The starting design is a nanobody that sits against an endonuclease from Flavobacteriaceae, with all three of its CDR loops involved.

Target sequence: MYYVYILYSASLNKYYVGHTENVDLRLDQHNTKFFKNSWTAHSDDWIIFHTILCESKTQALKIERHIKNMKSRKYYFNLVQYSDIELKLKEKYKD

Starting nanobody: QVQLVESGGGLVQPGRSLRLSCAASGYISRSLPMAWYRQAPGKQRELVASINYIGQTIYADSVKGRFTISRDNGKNTVYLQMNSLKPEDTAVYYCNVLGNEYWGQGTQVTVSS

Computed backbone of the complex, before any changes:
Amino acid sequence: MYYVYILYSASLNKYYVGHTENVDLRLDQHNTKFFKNSWTAHSDDWIIFHTILCESKTQALKIERHIKNMKSRKYYFNLVQYSDIELKLKEKYKD
Amino acid sequence: QVQLVESGGGLVQPGRSLRLSCAASGYISRSLPMAWYRQAPGKQRELVASINYIGQTIYADSVKGRFTISRDNGKNTVYLQMNSLKPEDTAVYYCNVLGNEYWGQGTQVTVSS
Repeated sequence: MYYVYILYSASLNKYYVGHTENVDLRLDQHNTKFFKNSWTAHSDDWIIFHTILCESKTQALKIERHIKNMKSRKYYFNLVQYSDIELKLKEKYKD
Repeated sequence: QVQLVESGGGLVQPGRSLRLSCAASGYISRSLPMAWYRQAPGKQRELVASINYIGQTIYADSVKGRFTISRDNGKNTVYLQMNSLKPEDTAVYYCNVLGNEYWGQGTQVTVSS
């Protein structure tokens, strides 16, 4: 099972978008600075904003890229507030 | 447009407690993180506490150990329990969901002897 995730850091006031098979492990890795070369290592207060369960790694990568390219906190809010957006993304990028 | 209504503010003596409540007046996804903010006169609005849908919390350093954010998912309501209140906590308190650009009227908290 693959997930697209969106994290939020209050100290940075920034969002991060990624994909993983294990959201809890990945969140812990961000908050313990496991990825010390990543800009996300500037914070340890990451929380889960949203996760999207994907049917394949390919679908997760395509959805992640789409969300990253929007570069819009308004889009992230809308994605969670209006579930049709997520459903349309999963259908659009269905294998 | 999401609208949130704050309540529970008041005038209290230092060291006392207050419990703030926040209710949505329209549809709000239960998956959106919710937060409390405050704004003192002449200062910028600042985050006080945040909670996401799985219960992860963040607190401003100035309130850690004294304030507790909590959420009733059945009622889509968020609370702020404020203990050991100090004059420095005097502000208008706002609740919101992360990413929402619209603000309610807030609720005034005044801590004075």

Every structure and binding outcome here comes from computation, not measurement. Residues are numbered sequentially along each chain, without an antibody numbering scheme.

CDR1 lies along the target helix carrying Phe77, Val80 and Gln81. CDR2 meets the strand at the target's Ile47 and Ile48, while CDR3 rests against its Tyr8, Phe49 and Phe77. Each mutant is made from the baseline, the best design so far, which is initially this one. Substitutions always refer to the binder.

## Mutant 1

Q: Binder Ser29 hydrogen-bonds with target Val80 and Gln81, Tyr53 leans on target Ile48, and Val97 on target Phe77. Would S29N, Y53H and V97L change how strongly it binds?

A: Yes, it is predicted to bind more strongly, and this becomes the baseline. Asn29 keeps the hydrogen bonds and adds packing against Gln81, Leu97 stays on Phe77, and His53 has no lasting contact. The longer polar side chain at 29 may fit the helix better, though the three substitutions share the credit.

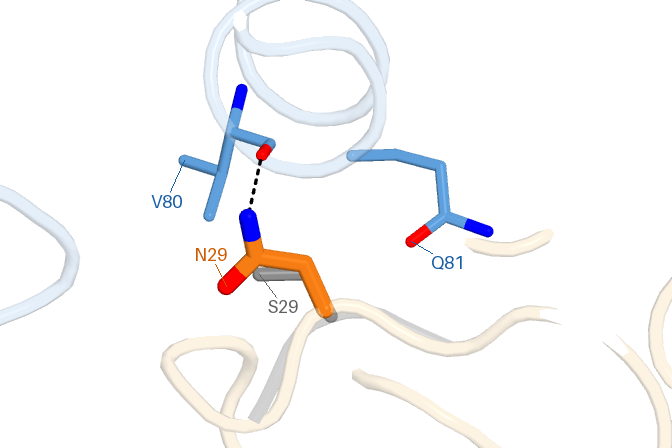
S29N beside target Val80 and Gln81, with the old side chain gray, the new one orange and target residues blue. Here and below, any dashes link polar atoms that lie close in one sampled model; the text counts only contacts that most of the models share.

## Mutant 2

Q: Binder Asn52 hydrogen-bonds to the target's Ile48 backbone, Leu97 touches target Phe77, and Leu98 meets target Tyr8 and Phe49. Which way do N52Y, L97I and L98R shift affinity?

A: Predicted affinity drops sharply, so the baseline stays. No reliable binding mode emerges, leaving no contacts to read. Losing the strand hydrogen bond or putting a charge among aromatic rings could each be costly.

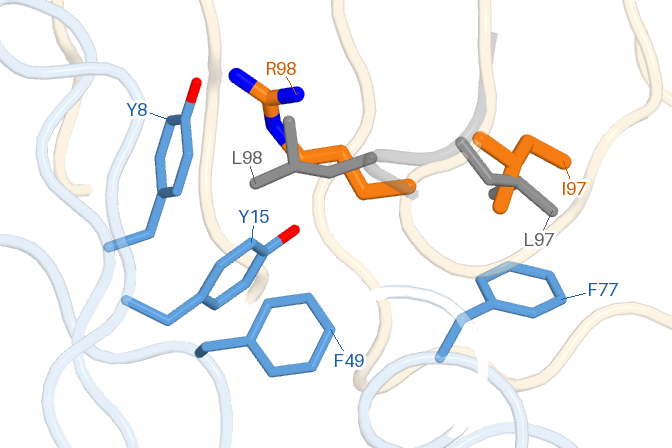
L98R and L97I, overlaid on the earlier pose, near target Tyr8, Tyr15, Phe49 and Phe77.

## Mutant 3

Q: Binder Leu97 sits against target Phe77, and Glu101 grazes target Lys74. What do L97V and E101L do to target engagement?

A: Engagement is probably far weaker, and the baseline holds. The complex cannot be placed with confidence. Since the starting design accommodates Val97, suspicion falls on removing an acid near a positively charged target residue.

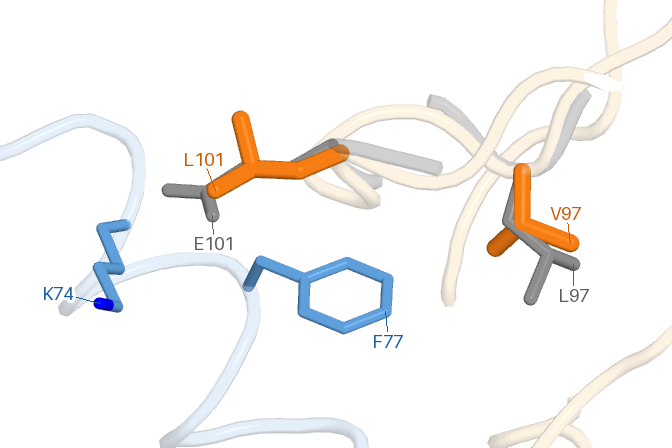
E101L and L97V, superimposed on the earlier pose, near target Lys74 and Phe77.

## Mutant 4

Q: Binder Asn29 hydrogen-bonds with target Val80 and Gln81, while Pro33 and Leu97 touch target Phe49 and Phe77, respectively. Would N29W, P33N and L97N alter binding?

A: Yes, the prediction is much weaker binding, with no dependable pose, and the mutant is dropped. Tryptophan may be too bulky at 29, and the asparagines offer polar groups where the target presents greasy rings.

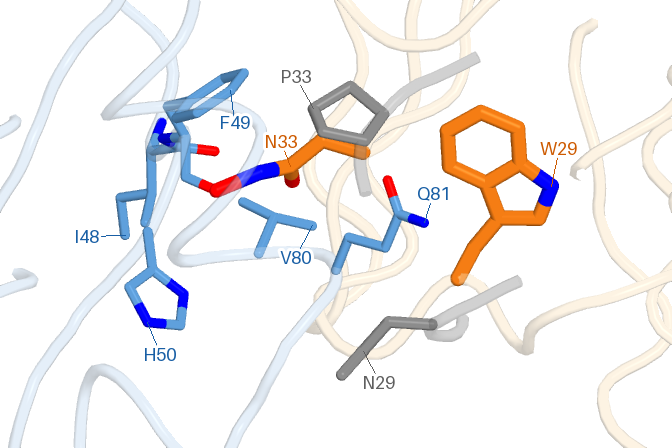
P33N and N29W with target Ile48, Phe49, His50, Val80 and Gln81.

## Mutant 5

Q: Binder Asn29 holds target Val80 and Gln81, and Leu32 nestles among those two, Phe49 and Phe77. Binder Gln56 touches target Ile47 and hydrogen-bonds to the Ile48 backbone. Where do N29S, L32Y and Q56I take affinity?

A: Far downward, by prediction, so the baseline stands. The nanobody docks differently: Tyr32 meets target Asp24 and Ile48, Ile56 meets target Tyr8, and Ser29 has no stable partner. Serine suits the starting pose, so an oversized Tyr32 or the lost Gln56 hydrogen bond is a likelier cause.

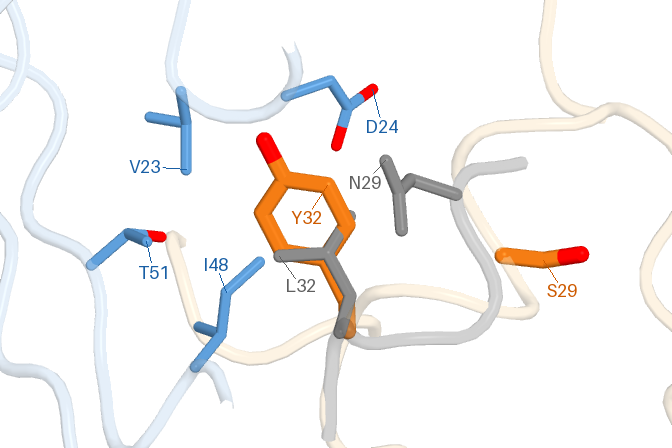
L32Y and N29S, with the old binder laid onto the new pose, near target Val23, Asp24, Ile48 and Thr51.

## Mutant 6

Q: Binder Asn52 bonds to the target's Ile48 backbone, and Gly99 skims target Tyr15 and Phe77. How do N52D and G99E affect engagement?

A: It is expected to be far weaker, and neither is kept. The pose is unresolved. Aspartate cannot donate a hydrogen bond as asparagine does, and glutamate may crowd a spot that fits glycine.

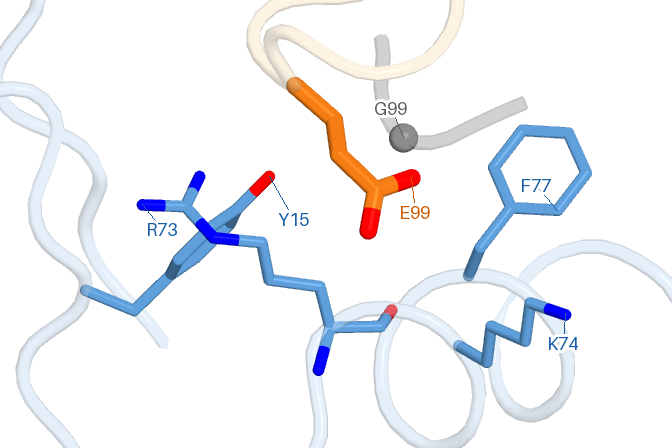
G99E near target Tyr15, Arg73, Lys74 and Phe77.

## Mutant 7

Q: Binder Ile58 contacts target Tyr8, Ala10, Asp45 and Ile47, and Asn100 rests on target Phe77. Would I58F and N100D make a difference to binding?

A: Yes, modelled binding is weaker, so the baseline is unchanged. Asp100 still touches Phe77, but Phe58 keeps only Ala10 and Asp45. A flat ring may fit here less well than branched isoleucine, and the new charge could also contribute.

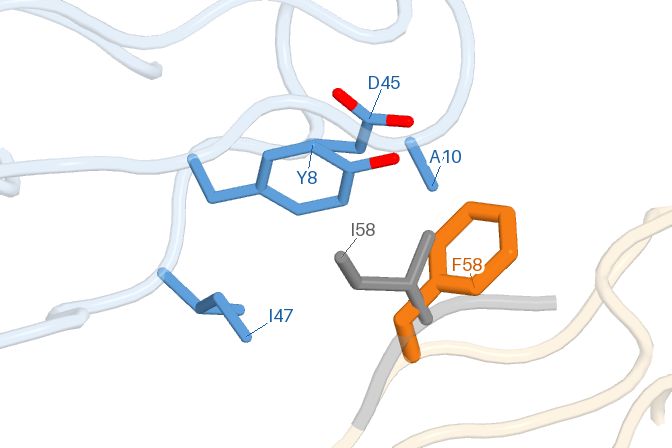
I58F with target Tyr8, Ala10, Asp45 and Ile47.

## Mutant 8

Q: Binder Ile28 brushes target Gln81, and Ser31 brushes target Phe49 and Val80. In which direction do I28L and S31R move affinity?

A: Predicted affinity rises, making this the baseline. Leu28 still only grazes Gln81, while Arg31 extends its light contacts to target His50 and Thr51. Binder Asn29 gains a hydrogen bond to the Gln81 backbone, and Asn52 settles against target Ile47. However, binder Leu32 leaves Phe49, Ile58 leaves Ala10, and Gln56 loses its bond to Ile48. A subtle reseating may help, but these mixed contacts give no clear explanation.

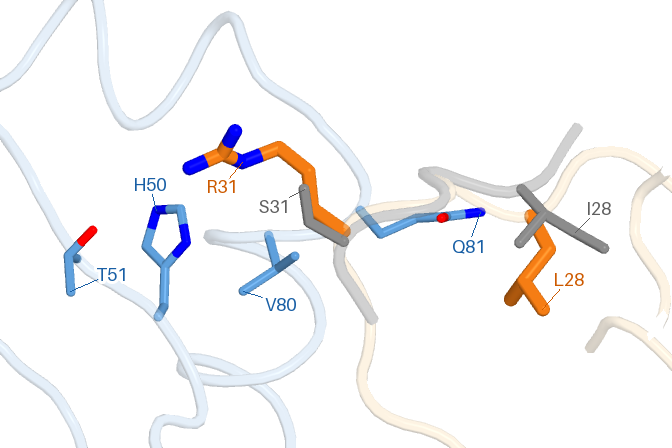
S31R and I28L near target His50, Thr51, Val80 and Gln81.

## Mutant 9

Q: Binder Arg31 lightly touches target Phe49, His50, Thr51 and Val80, and Thr57 just reaches target Ile47. What follows for engagement from R31G and T57V?

A: Probably weaker engagement, and the baseline stays. Gly31 grazes only Phe49 and Val80, and Val57 has no persistent contact. Binder Leu28 picks up target Tyr82 and Leu32 regains Phe49, but Tyr27 and Asn29 each lose a hydrogen bond to target Gln81. Glycine may loosen CDR1.

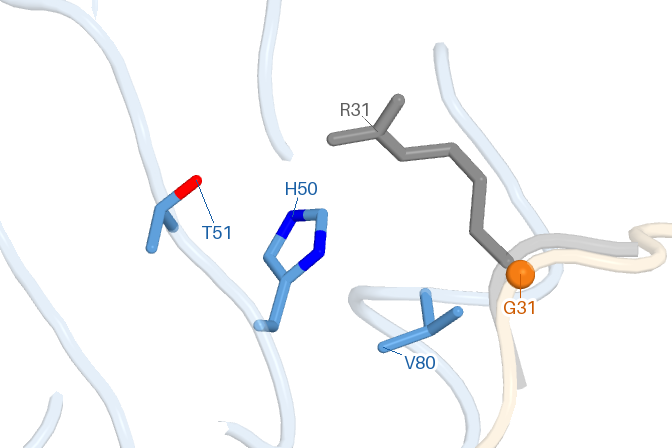
R31G near target His50, Thr51 and Val80.

## Mutant 10

Q: Binder Asn29 hydrogen-bonds with target Val80 and Gln81, Leu32 touches both plus Phe77, and Gly99 skims target Tyr8, Tyr15, Arg73 and Phe77. Would N29D, L32F and G99Y change binding?

A: Yes, computed binding is far weaker, and they are discarded. Phe32 keeps the same partners, Tyr99 lies against target Arg73, Lys74 and Phe77, and binder Leu98 gains Phe49. But Asp29 loses all its hydrogen bonds, and binder Tyr27 stops packing against Gln81. The added packing apparently cannot replace that polar anchor.

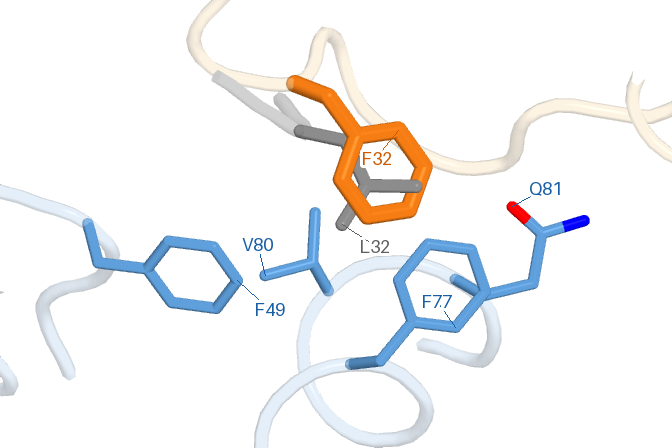
L32F among target Phe49, Phe77, Val80 and Gln81.

## Mutant 11

Q: Binder Arg31 makes glancing contacts around target His50, Gly99 does so around target Tyr15 and Arg73, and Asn100 grazes target Phe77. Which way do R31E, G99K and N100Y push affinity?

A: Steeply down in the prediction, leaving the baseline in place. Without a trustworthy pose, the cause is uncertain. Lys99 would bring both bulk and a like charge close to target Arg73.

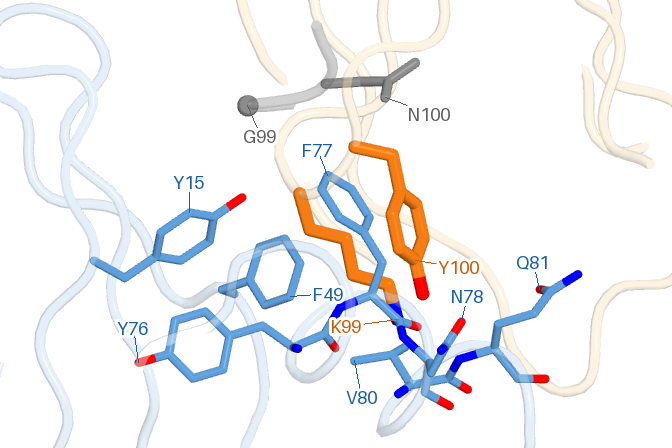
G99K and N100Y, overlaid on the earlier pose, near target Tyr15, Phe49, Tyr76 and Phe77.

## Mutant 12

Q: Binder Leu28 brushes target Gln81, and Leu97 leans on target Phe77. What is the consequence of L28A and L97E for engagement?

A: It is likely weaker, so the baseline remains. Ala28 loses steady contact, while Glu97 still touches Phe77. Binder Gly99 gains a backbone hydrogen bond to target Arg73 and Leu32 regains Phe49, but Tyr27 and Asn29 lose backbone bonds to Gln81, and Leu32 leaves it too. A looser grip on Gln81, or an acid against a nonpolar ring, could explain the drop.

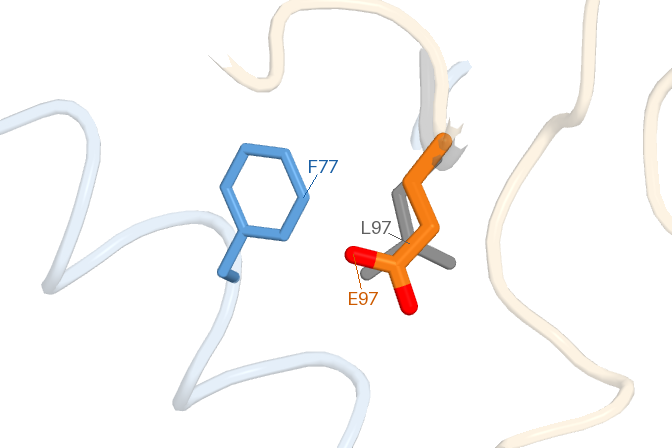
L97E beside target Phe77.

## Mutant 13

Q: Binder Tyr27 touches target Gln81 and bonds to it through its backbone, Ser50 grazes target Ile47, and Ile58 contacts target Asp45 and Ile47. Would Y27P, S50R and I58Y affect binding?

A: Yes, it is predicted to be far weaker, with no credible pose, and none is retained. Proline constrains the backbone and cannot donate a hydrogen bond, while two large side chains may crowd Ile47.

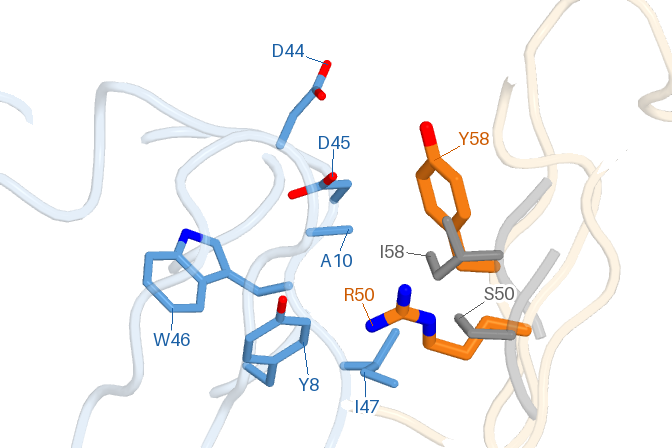
I58Y and S50R near target Tyr8, Ala10, Asp45 and Ile47.

## Mutant 14

Q: Binder Asn29 hydrogen-bonds to the backbones of target Val80 and Gln81, and Asn100 just reaches target Phe77. How do N29S and N100Q shift affinity?

A: In neither direction: predicted affinity is about the same, and the baseline stays. Gln100 hydrogen-bonds to target Tyr15 and the Arg73 backbone and rests on Phe77, while binder Gly99 gains a backbone bond to Tyr15. Ser29, though, gives up the bond to Gln81's backbone and the packing against Val80. The gains and losses may cancel.

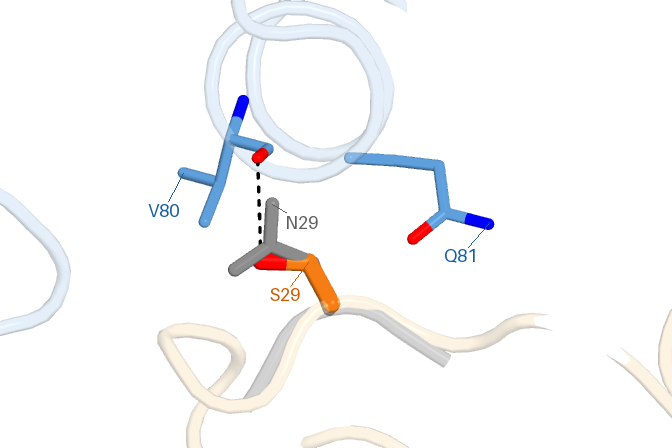
N29S beside target Val80 and Gln81.

## Mutant 15

Q: Binder Leu97 rests against target Phe77, which Asn100 only grazes. What do L97V and N100Q mean for engagement?

A: Probably stronger engagement, and this becomes the baseline. Val97 touches both Phe49 and Phe77. Gln100 again hydrogen-bonds to target Tyr15 and the Arg73 backbone, and lies against Arg73 and Phe77. Binder Gly99 bonds through its backbone to Tyr15 and Arg73, and Leu28 reaches Phe77, though Gln56 leaves target Ile48. Glutamine's extra reach plausibly pays off with Asn29 intact, but Val97 may contribute too.

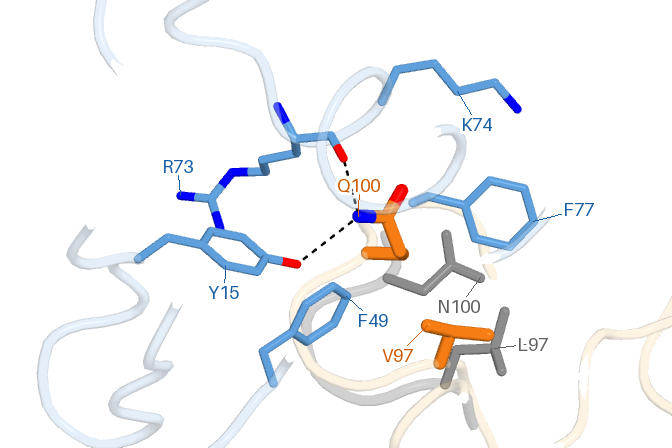
N100Q and L97V with target Tyr15, Phe49, Arg73, Lys74 and Phe77.

## Mutant 16

Q: Binder Leu28 touches target Phe77, Ile58 meets target Asp45 and Ile47, and Leu98 rests on target Tyr8 with a backbone bond to Tyr15. Would L28M, I58T and L98H change binding?

A: Yes, much weaker binding is expected, and the baseline holds. His98 keeps both partners and adds Ile47. But Met28 only brushes Gln81, Thr58 retains just faint contacts, and binder Asn52 slips off Ile47. Thinner hydrophobic packing is a plausible cause.

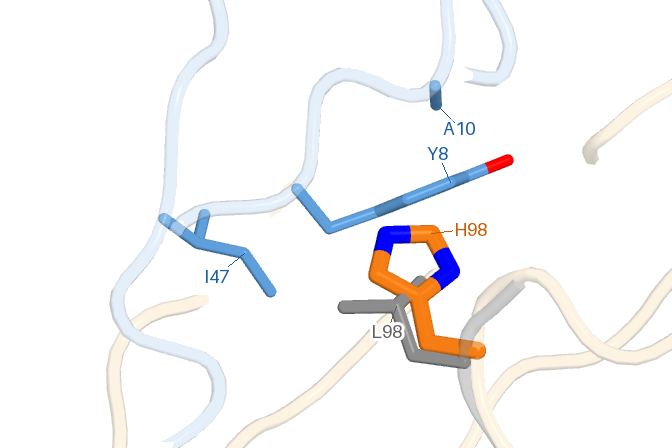
L98H near target Tyr8, Ala10 and Ile47.

## Mutant 17

Q: Binder Ile58 contacts target Asp45 and Ile47, and Gly99's backbone bonds to target Tyr15 and Arg73. Where do I58V and G99E send affinity?

A: Predicted affinity falls a long way, so neither is kept. Val58 only skims Ile47, and Glu99 loses both hydrogen bonds, grazing target Tyr8, Asn13 and Arg73. Binder Asn52 leaves Ile47, while Leu32 regains Phe49. Valine may be too short, and a side chain at 99 may hold the loop away from the target.

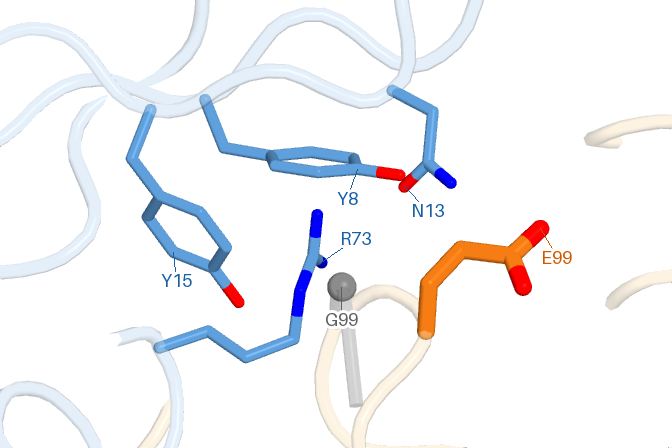
G99E near target Tyr8, Asn13, Tyr15 and Arg73.

## What this target wants

The best design is mutant 15, predicted to bind far better than the start, with a confidently modelled interface. It carries I28L, S29N, S31R, Y53H and N100Q, with position 97 back to valine.

Final nanobody: QVQLVESGGGLVQPGRSLRLSCAASGYLNRRLPMAWYRQAPGKQRELVASINHIGQTIYADSVKGRFTISRDNGKNTVYLQMNSLKPEDTAVYYCNVLGQEYWGQGTQVTVSS

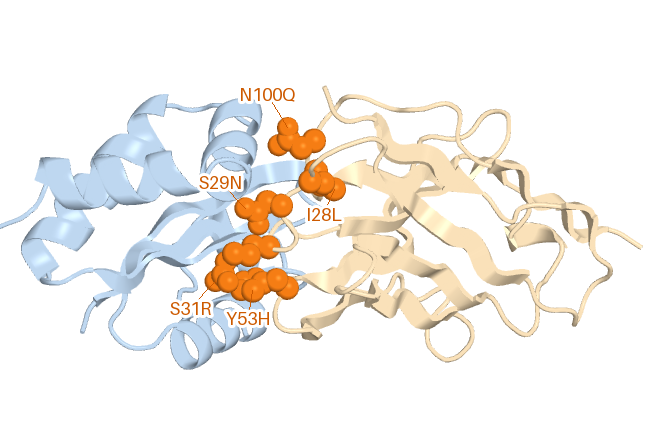
The final complex, with the target pale blue, the binder pale orange and side chains that differ from the start as orange spheres.

Every mutant combines substitutions, so preferences at single positions are inferences.

In CDR1, the predictions favor hydrogen bonds to target Val80 and Gln81, supplied by binder Asn29 and the backbone of Tyr27. Position 29 suits a small, neutral polar side chain, with asparagine making more contacts than serine. Around the target's Phe49 and Phe77, they favor modest nonpolar side chains: binder Leu28, Leu32, Pro33 and Val97.

In CDR2, they favor Asn52 bonding to the target's Ile48 backbone, with Gln56 and Ile58 covering target Ile47. Larger and smaller replacements at 58 all appear in poorer mutants.

In CDR3, they favor Leu98 against target Tyr8, and glycine at 99, whose backbone bonds to target Tyr15 and Arg73. The long, neutral Gln100 reaches the same pair, and Glu101 forms a salt bridge with Arg73.

The predictions argue against aromatic rings at 32 and 58, bulky or charged side chains at 99, acids at 29 and 52, polar or charged residues at 97, and removing the acid at 101.